# Designing a minibinder against a DUF4595 domain-containing protein

Our target is a DUF4595 domain-containing protein from Ignavibacteriota, possibly just one domain of it: MMYNFLLTAIIILLSIQCTQQELRDVNNQVKYNIIEPGNGIYAIVEKDVNKKKTTDNNFETVYYDNDKIVKIERYNKSGELTDEFDVAAVTQFEYNLDGNVKYLKYFDKKGNRSADEIFGYWSVEYVYDEHNRVRMELYRDANSKFLEVPRDNSGDIAKVNFLSPVLTYEYIDNKLKIKALDQNFNLLKEVYGDKPCVPFIDCGEVN

We start from this 74-residue minibinder: MIKLFETERPIEVEFNGQPLRAYSVELQLDDDSEPEEFIVYVSKKDKVRLVAPHNRKPYYLSGEDADKLLKKLE

Co-folded model of the target and the binder:
Amino acid sequence: MMYNFLLTAIIILLSIQCTQQELRDVNNQVKYNIIEPGNGIYAIVEKDVNKKKTTDNNFETVYYDNDKIVKIERYNKSGELTDEFDVAAVTQFEYNLDGNVKYLKYFDKKGNRSADEIFGYWSVEYVYDEHNRVRMELYRDANSKFLEVPRDNSGDIAKVNFLSPVLTYEYIDNKLKIKALDQNFNLLKEVYGDKPCVPFIDCGEVN
Amino acid sequence: MIKLFETERPIEVEFNGQPLRAYSVELQLDDDSEPEEFIVYVSKKDKVRLVAPHNRKPYYLSGEDADKLLKKLE
């Protein structure tokens, strides 16, 4: 007896996919940062400038809702939304009811889902434990499918390390056990490592 | 600054329909850290991404560091 639930879910998903605007139009508090391009990620050259100082500069506009970042837009020197900086033109942040980031989503300058050029993810979902610590990270492509693991010419999982579509975190005393899982939640690797962080939010200084 | 200690011949891989060269390298990301093994993915357009050895998360380099790394991998 799953016919109506499945059909309803498909219709809802199709309706969401048929909308012209997945991006939220947010016009709350804003900050402007001057940025410089690079082959990797951009660098912020000057933080929190007056809008007039963005003229003839590469810059980002950071949108806040109740002191939380909800969107970042990146602009070139001509004042055009741009994909030039080896990062999507738009980064969107969606929060759960506890005020933690639930989704990161990336969009190109045309407002379409933007997948990372090398790793292929368009979105990251964060799942939290009862203590508001990240328990899981889920990486999905522009079709909302979990990333698939790469395979060699023999059809075996590639032997080089790659971005795993699923990461889980177990907090055991003063240690953090990390499991990398494939798109079907099969274990690929288990290690001890560092606490997860959310890009642009709490990935503080690089270590 | 990034220091490269060892280089292996690249392995050609395809990830998400993208042909890449994958290098297994030993990198010291800054003077205060120990060298660690990374996989460095390089696209045909010379875009660079790293995968950290212990958790398989993406690690991004600045454009200058990426250019230095690419030059040393040739």

The site is made largely of loops. The binder's strands lie against the target's hydrophobic I118, F119, V160 and F162, with salt bridges to its acidic D86, D116 and E137. All structures and binding outcomes here are computed, and none has been measured. Mutations are always in the binder, and we compare each variant with the working design, the best so far.

Variant 1. We begin with P53W and P58V. Loop residue P53 grazes the target's N161 and K189, while P58, in strand 6, rests on its F119 and L163. Introduced into this binder, the pair is a predicted setback for binding. The complex cannot be placed with confidence. Losing both prolines may loosen the backbone, but we cannot separate their effects.

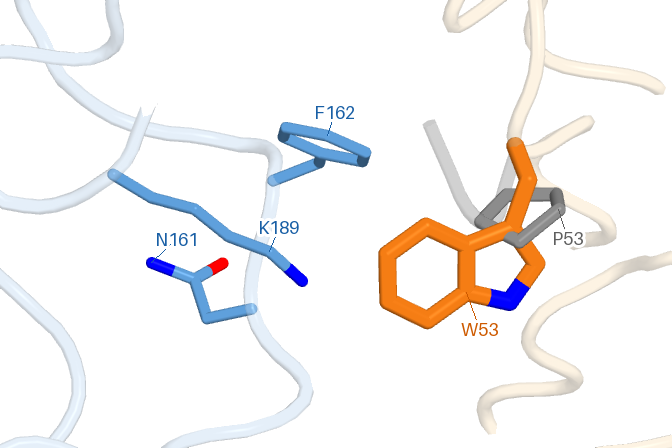
P53W near target N161, F162 and K189, with the old side chain gray, the new one orange and target residues blue. Throughout, dashed lines are the polar contacts of just the one model drawn; the text counts only contacts that most of the models share.

Variant 2. Next is N16H, at a loop residue that brushes the target's G120. The computed verdict is a loss. No reliable pose emerges, so we can only guess that a ring fits this loop less well than a small amide.

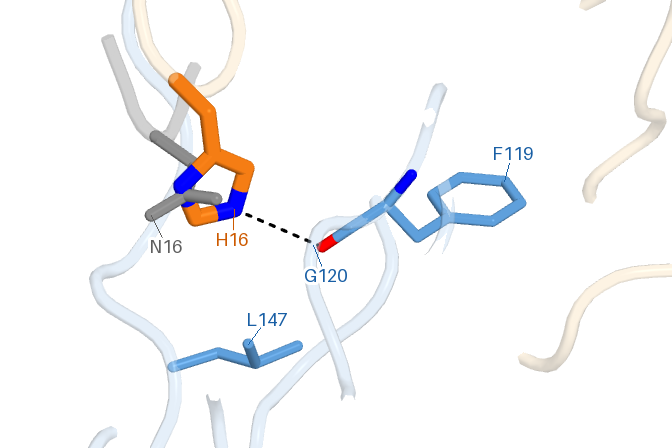
N16H near target F119, G120 and L147.

Variant 3. R56M changes a strand 6 arginine that hydrogen-bonds to the target's N161 and lies against its K189. Think of this as a large predicted upgrade to binding. Methionine keeps the K189 contact and reaches the target's I178 and A180. A flexible, uncharged chain probably suits that hydrophobic patch better than a positive charge beside a lysine. Binder E14 and K57 also gain hydrogen bonds to the target backbone, at R151 and C197 respectively. We carry R56M into the working design.

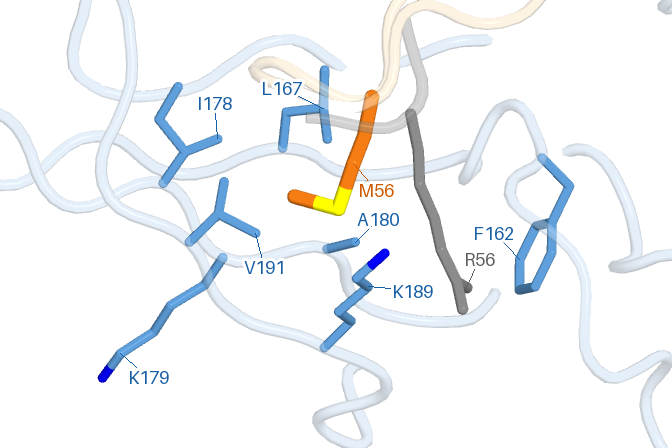
R56M with target I178, A180, K189 and V191.

Variant 4. V13I enlarges a strand 2 residue that lightly touches the target's R151 and A158. Predicted affinity falls below the working design's. Isoleucine finds no steady partner, and binder M56 loses target I178, so the extra bulk may shift how the binder sits.

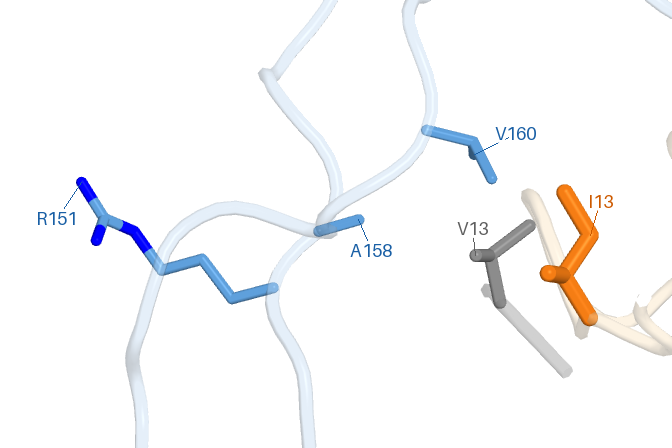
V13I near target R151, A158 and V160.

Variant 5. Now we take P58V alone, where proline sits against the target's F119, Y121 and L163. In this binder, it is a modelled setback. Valine loses Y121, and the neighbouring binder K57 loses its salt bridge to target E137 and its hydrogen bond to C197. The proline ring may hold this stretch in position.

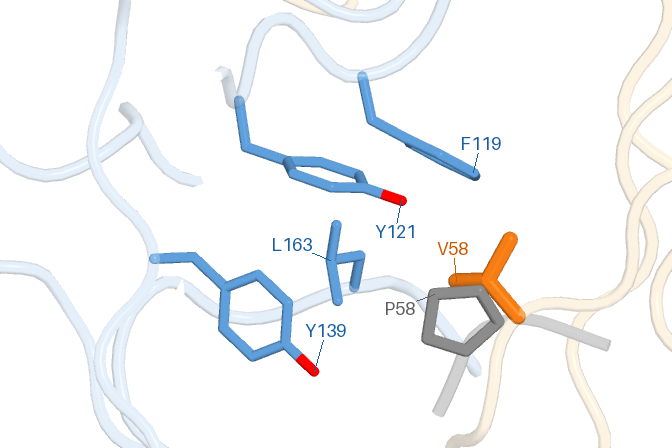
P58V with target F119, Y121 and L163.

Variant 6. Here we combine V51N and Y59K. V51, in strand 5, nestles against the target's F119, N161 and F162; Y59, in strand 6, skims its V206. The predicted verdict is a heavy loss. N51 hydrogen-bonds to the N161 backbone but gives up F119, and K59 has no steady contact. A polar amide among aromatic rings is a plausible cost, though either mutation could contribute.

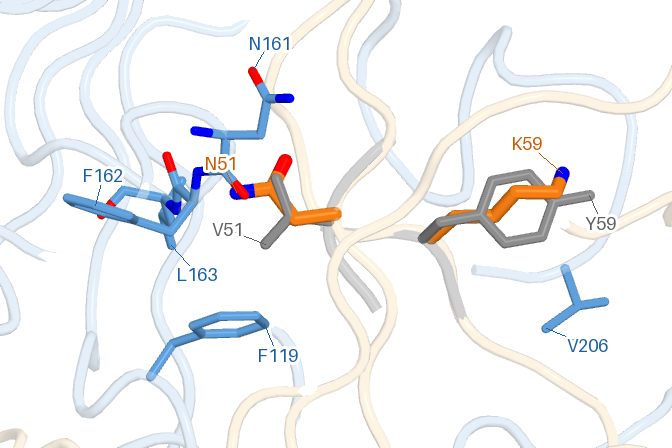
V51N and Y59K near target F119, N161, F162 and V206.

Variant 7. E12P comes with I39L. E12, in strand 2, just reaches the target's D152 and N153, and I39, in strand 4, leans on its V160 and N161. Think of the pair as an expected downgrade. Leucine keeps the same partners, while P12 has no lasting contact. Proline lacks a backbone NH and may disturb the strand, but its effect is not isolated.

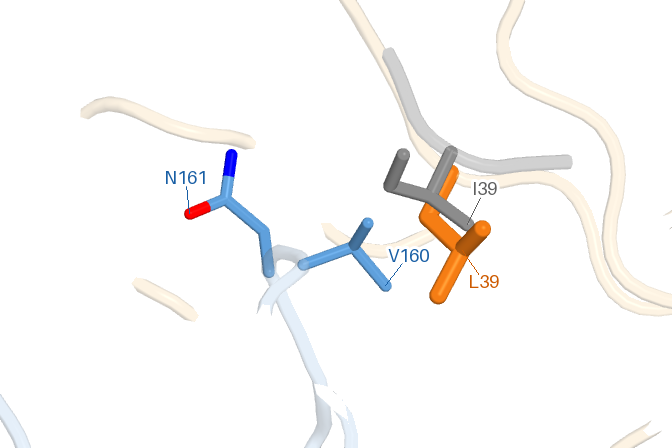
I39L with target V160 and N161.

Variant 8. P58W puts a large aromatic where proline meets the target's F119, Y121 and L163. Computed affinity is lower than the working design's. Tryptophan keeps those partners and adds target N207, yet binder K57 again loses its hydrogen bond to C197. Local geometry seems to matter more here than added surface.

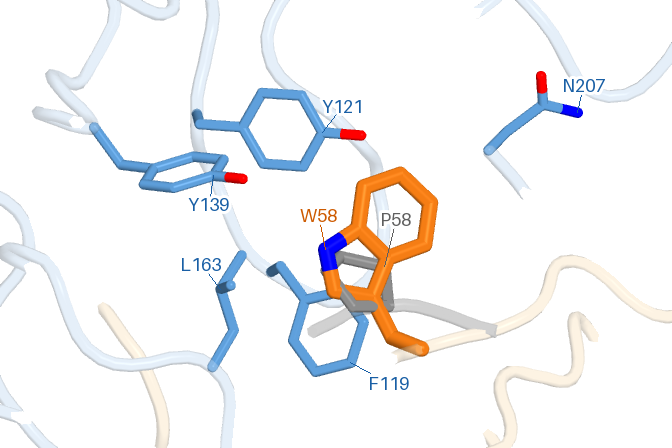
P58W with target F119, Y121, L163 and N207.

Variant 9. We pair E12D with L61M. E12 has only slight contact with the target's D152 and N153, as does loop residue L61 with its N39 and I41. Together they are a predicted setback. D12 behaves much as before, M61 forms a backbone hydrogen bond with target I41, and other binder residues pick up target N39. These contacts do not explain the decline.

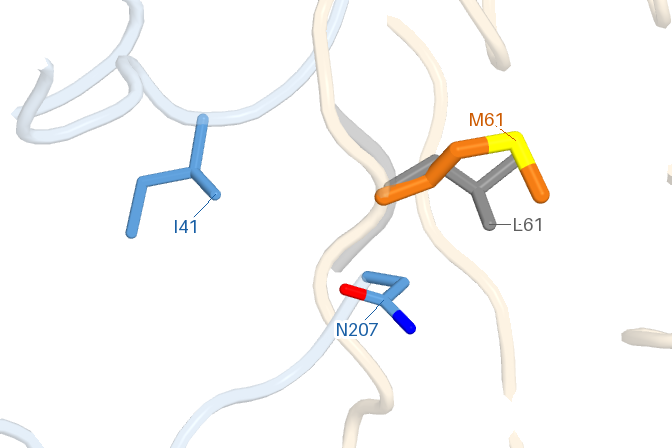
L61M near target I41 and N207.

Variant 10. R49K alters a strand 5 arginine that forms salt bridges with the target's D86 and D116 and lies across its I118 and F119. The modelled verdict is a loss. Lysine keeps everything except D86. Arginine's broad guanidinium group can probably span both aspartates in a way that lysine's amine cannot.

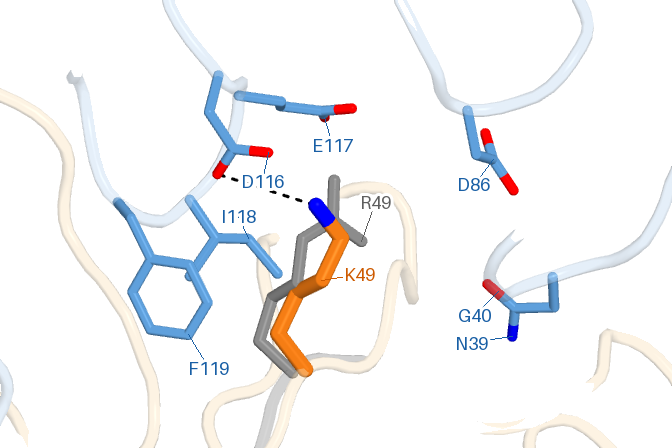
R49K with target D86, D116, I118 and F119.

Variant 11. Q18D changes a strand 3 glutamine at the fringe of the target's E117 and I118. Think of it as a large downgrade in predicted binding. Aspartate only grazes E117, while binder V51 loses target N161 and binder P58 loses target L163. Repulsion from this acidic loop may unsettle the wider interface.

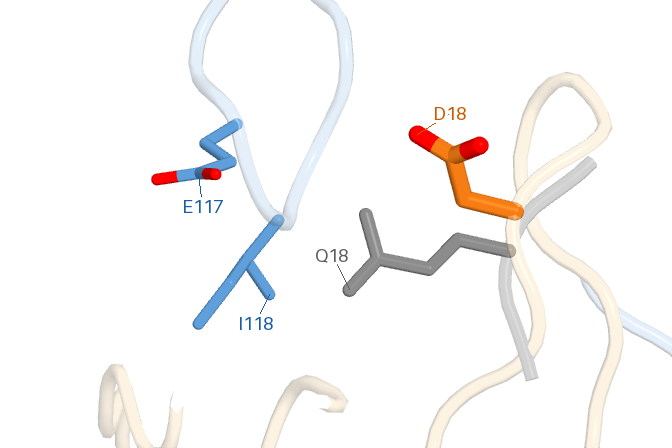
Q18D near target E117 and I118.

Variant 12. R49K returns with P58S. R49 bridges the target's D86 and D116, and P58 sits on its F119, Y121 and L163. Expected affinity drops relative to the working design. Lysine again misses D86, serine hardly reaches F119 and L163, and binder Y60 switches its hydrogen bond from target Y121 to D116. Since R49K is unfavorable alone, serine's share is uncertain.

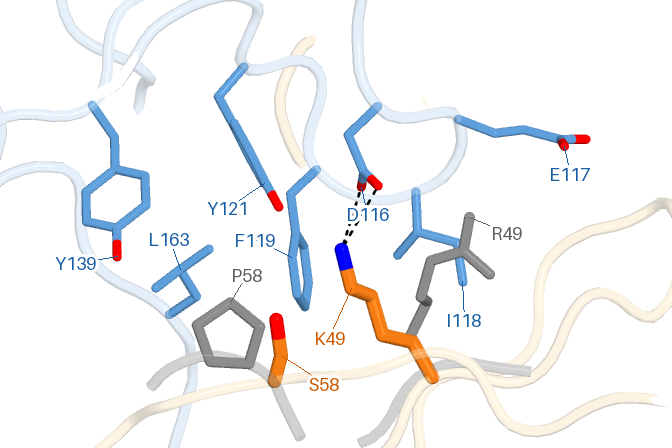
R49K and P58S near target D116, F119, Y121 and L163.

Variant 13. Now come E14K and I39R. E14, in strand 2, shares a backbone hydrogen bond with the target's R151, and I39 rests on its V160 and N161. The combination is a computed setback. Both positions keep their partners, so the contacts give no clear reason. Positive charge near R151 or against the hydrophobic V160 could be costly.

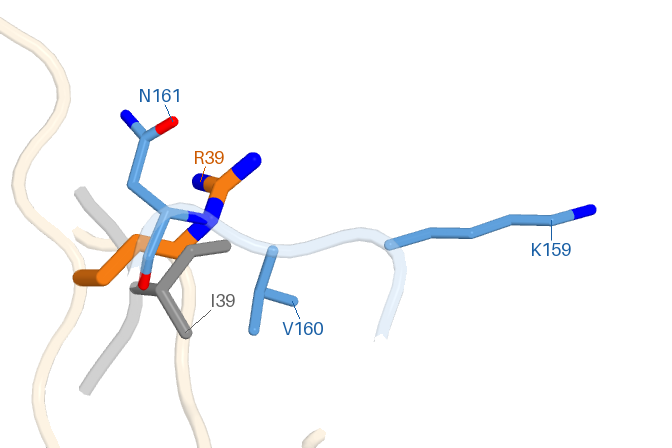
I39R near target K159, V160 and N161.

Variant 14. We try S43N with H54F. S43, in strand 4, touches the target's I118, while loop residue H54 lightly meets its I178, V191 and the stretch through D194. The predicted verdict is a gain. N43 stays on I118, F54 forms a backbone hydrogen bond with target D194, and binder N16 now contacts target L147. That bond does not involve the phenyl ring, so the loop may simply sit better. We cannot credit either mutation alone, and both join the working design.

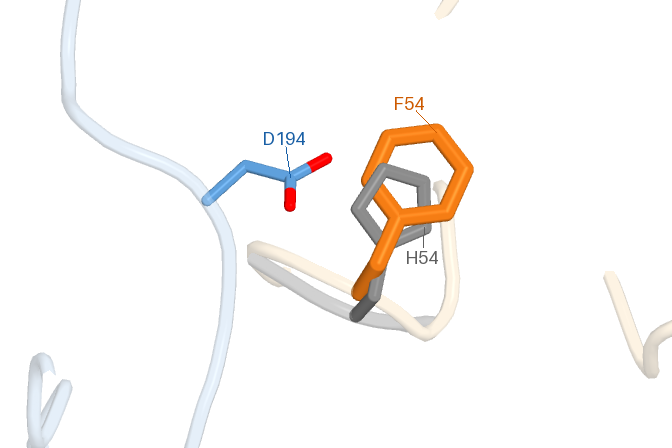
H54F with target D194.

Variant 15. V48P changes a strand 5 valine that only brushes the target's I118. Think of this as a severe predicted downgrade. There is no dependable pose to inspect. Proline may distort the strand that presents binder R49 and V51.

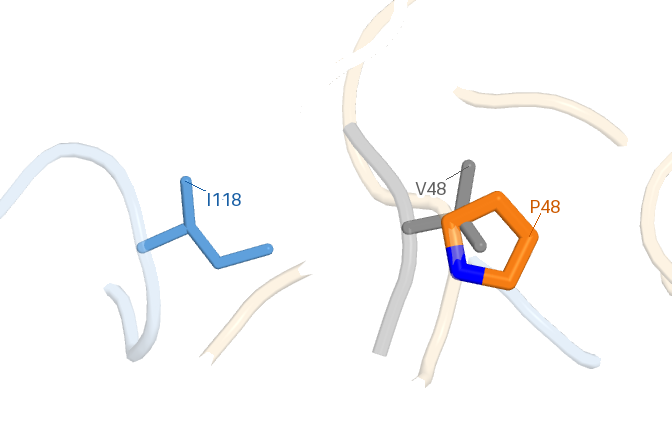
V48P near target I118, with the variant laid onto the earlier design's pose.

Variant 16. R9P comes with Q18R. Loop residue R9 has no steady target contact, and Q18 now hydrogen-bonds to the backbone of the target's E117. Predicted affinity is roughly retained, and we keep the working design unchanged. P9 likewise has no steady partner, while R18 trades the hydrogen bond for glancing contacts along the same target loop. This acidic region seems to tolerate a positive charge better than a negative one.

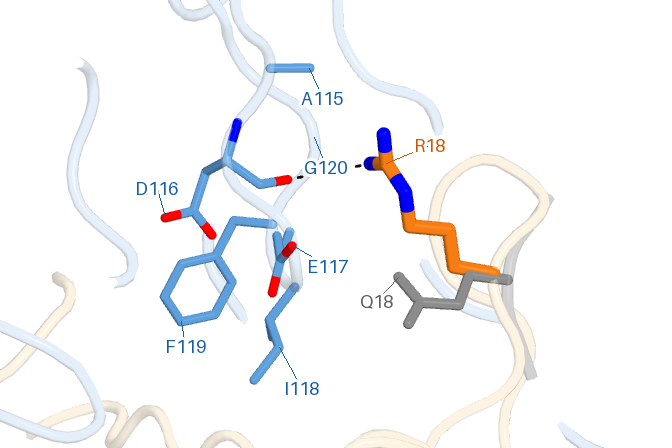
Q18R near target D116, E117, F119 and G120.

Variant 17. We combine N16F and P58M. N16 now hydrogen-bonds to the target backbone at F119 and E148 and touches its L147; P58 rests on its F119 and L163. In this binder, the pair is a major predicted setback. No trustworthy pose results. Phenylalanine cannot make the amide's hydrogen bonds, and methionine lacks proline's rigidity, so both may contribute.

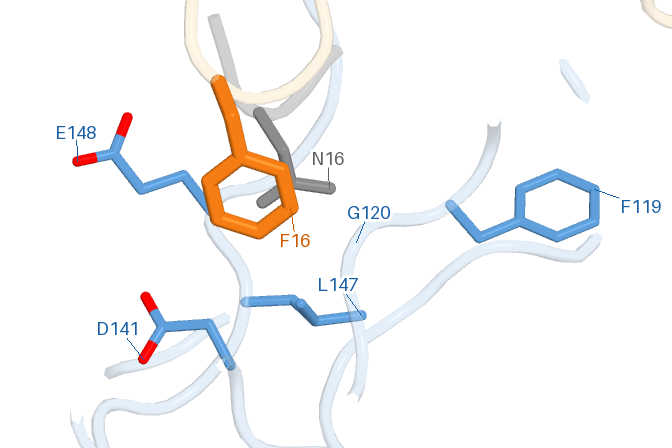
N16F near target F119, L147 and E148.

Our best design is variant 14, carrying S43N, H54F and R56M. Its modelled interface is confident, and it is predicted to bind far better than the starting design: MIKLFETERPIEVEFNGQPLRAYSVELQLDDDSEPEEFIVYVNKKDKVRLVAPFNMKPYYLSGEDADKLLKKLE

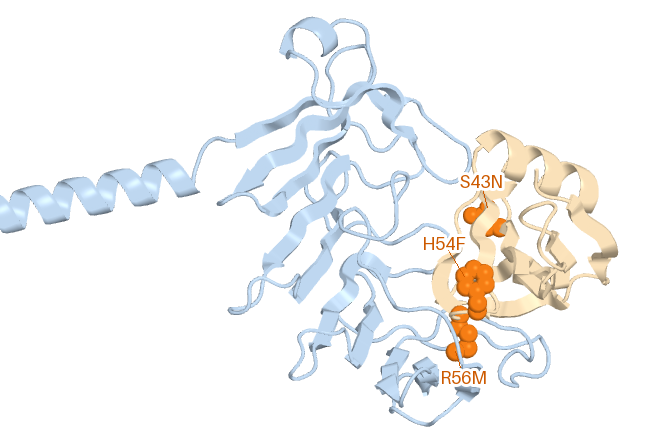
The final complex, with the target pale blue, the binder pale orange and side chains that differ from the start as orange spheres.

So what does this target want? The predictions favor a hydrophobic centre, with binder F15, L20, I39, Y41 and V51 covering the target's I118, F119, P150, V160 and F162. The clearest gain comes from an uncharged methionine at binder position 56, against target I178, A180, K189 and V191. Binder N43 and F54 are favored as a pair.

Around that centre, the predictions favor binder R49 spanning target D86 and D116, and binder K57 paired with target E137. They prefer a compact proline at binder position 58 and an asparagine at 16 that can hydrogen-bond to the target backbone.

They disfavor aspartate at binder position 18, extra bulk at 13 and proline at 48. With less certainty, because the mutations came in pairs, they also argue against a polar residue at 51, proline at 12 and positive charges at 14 and 39.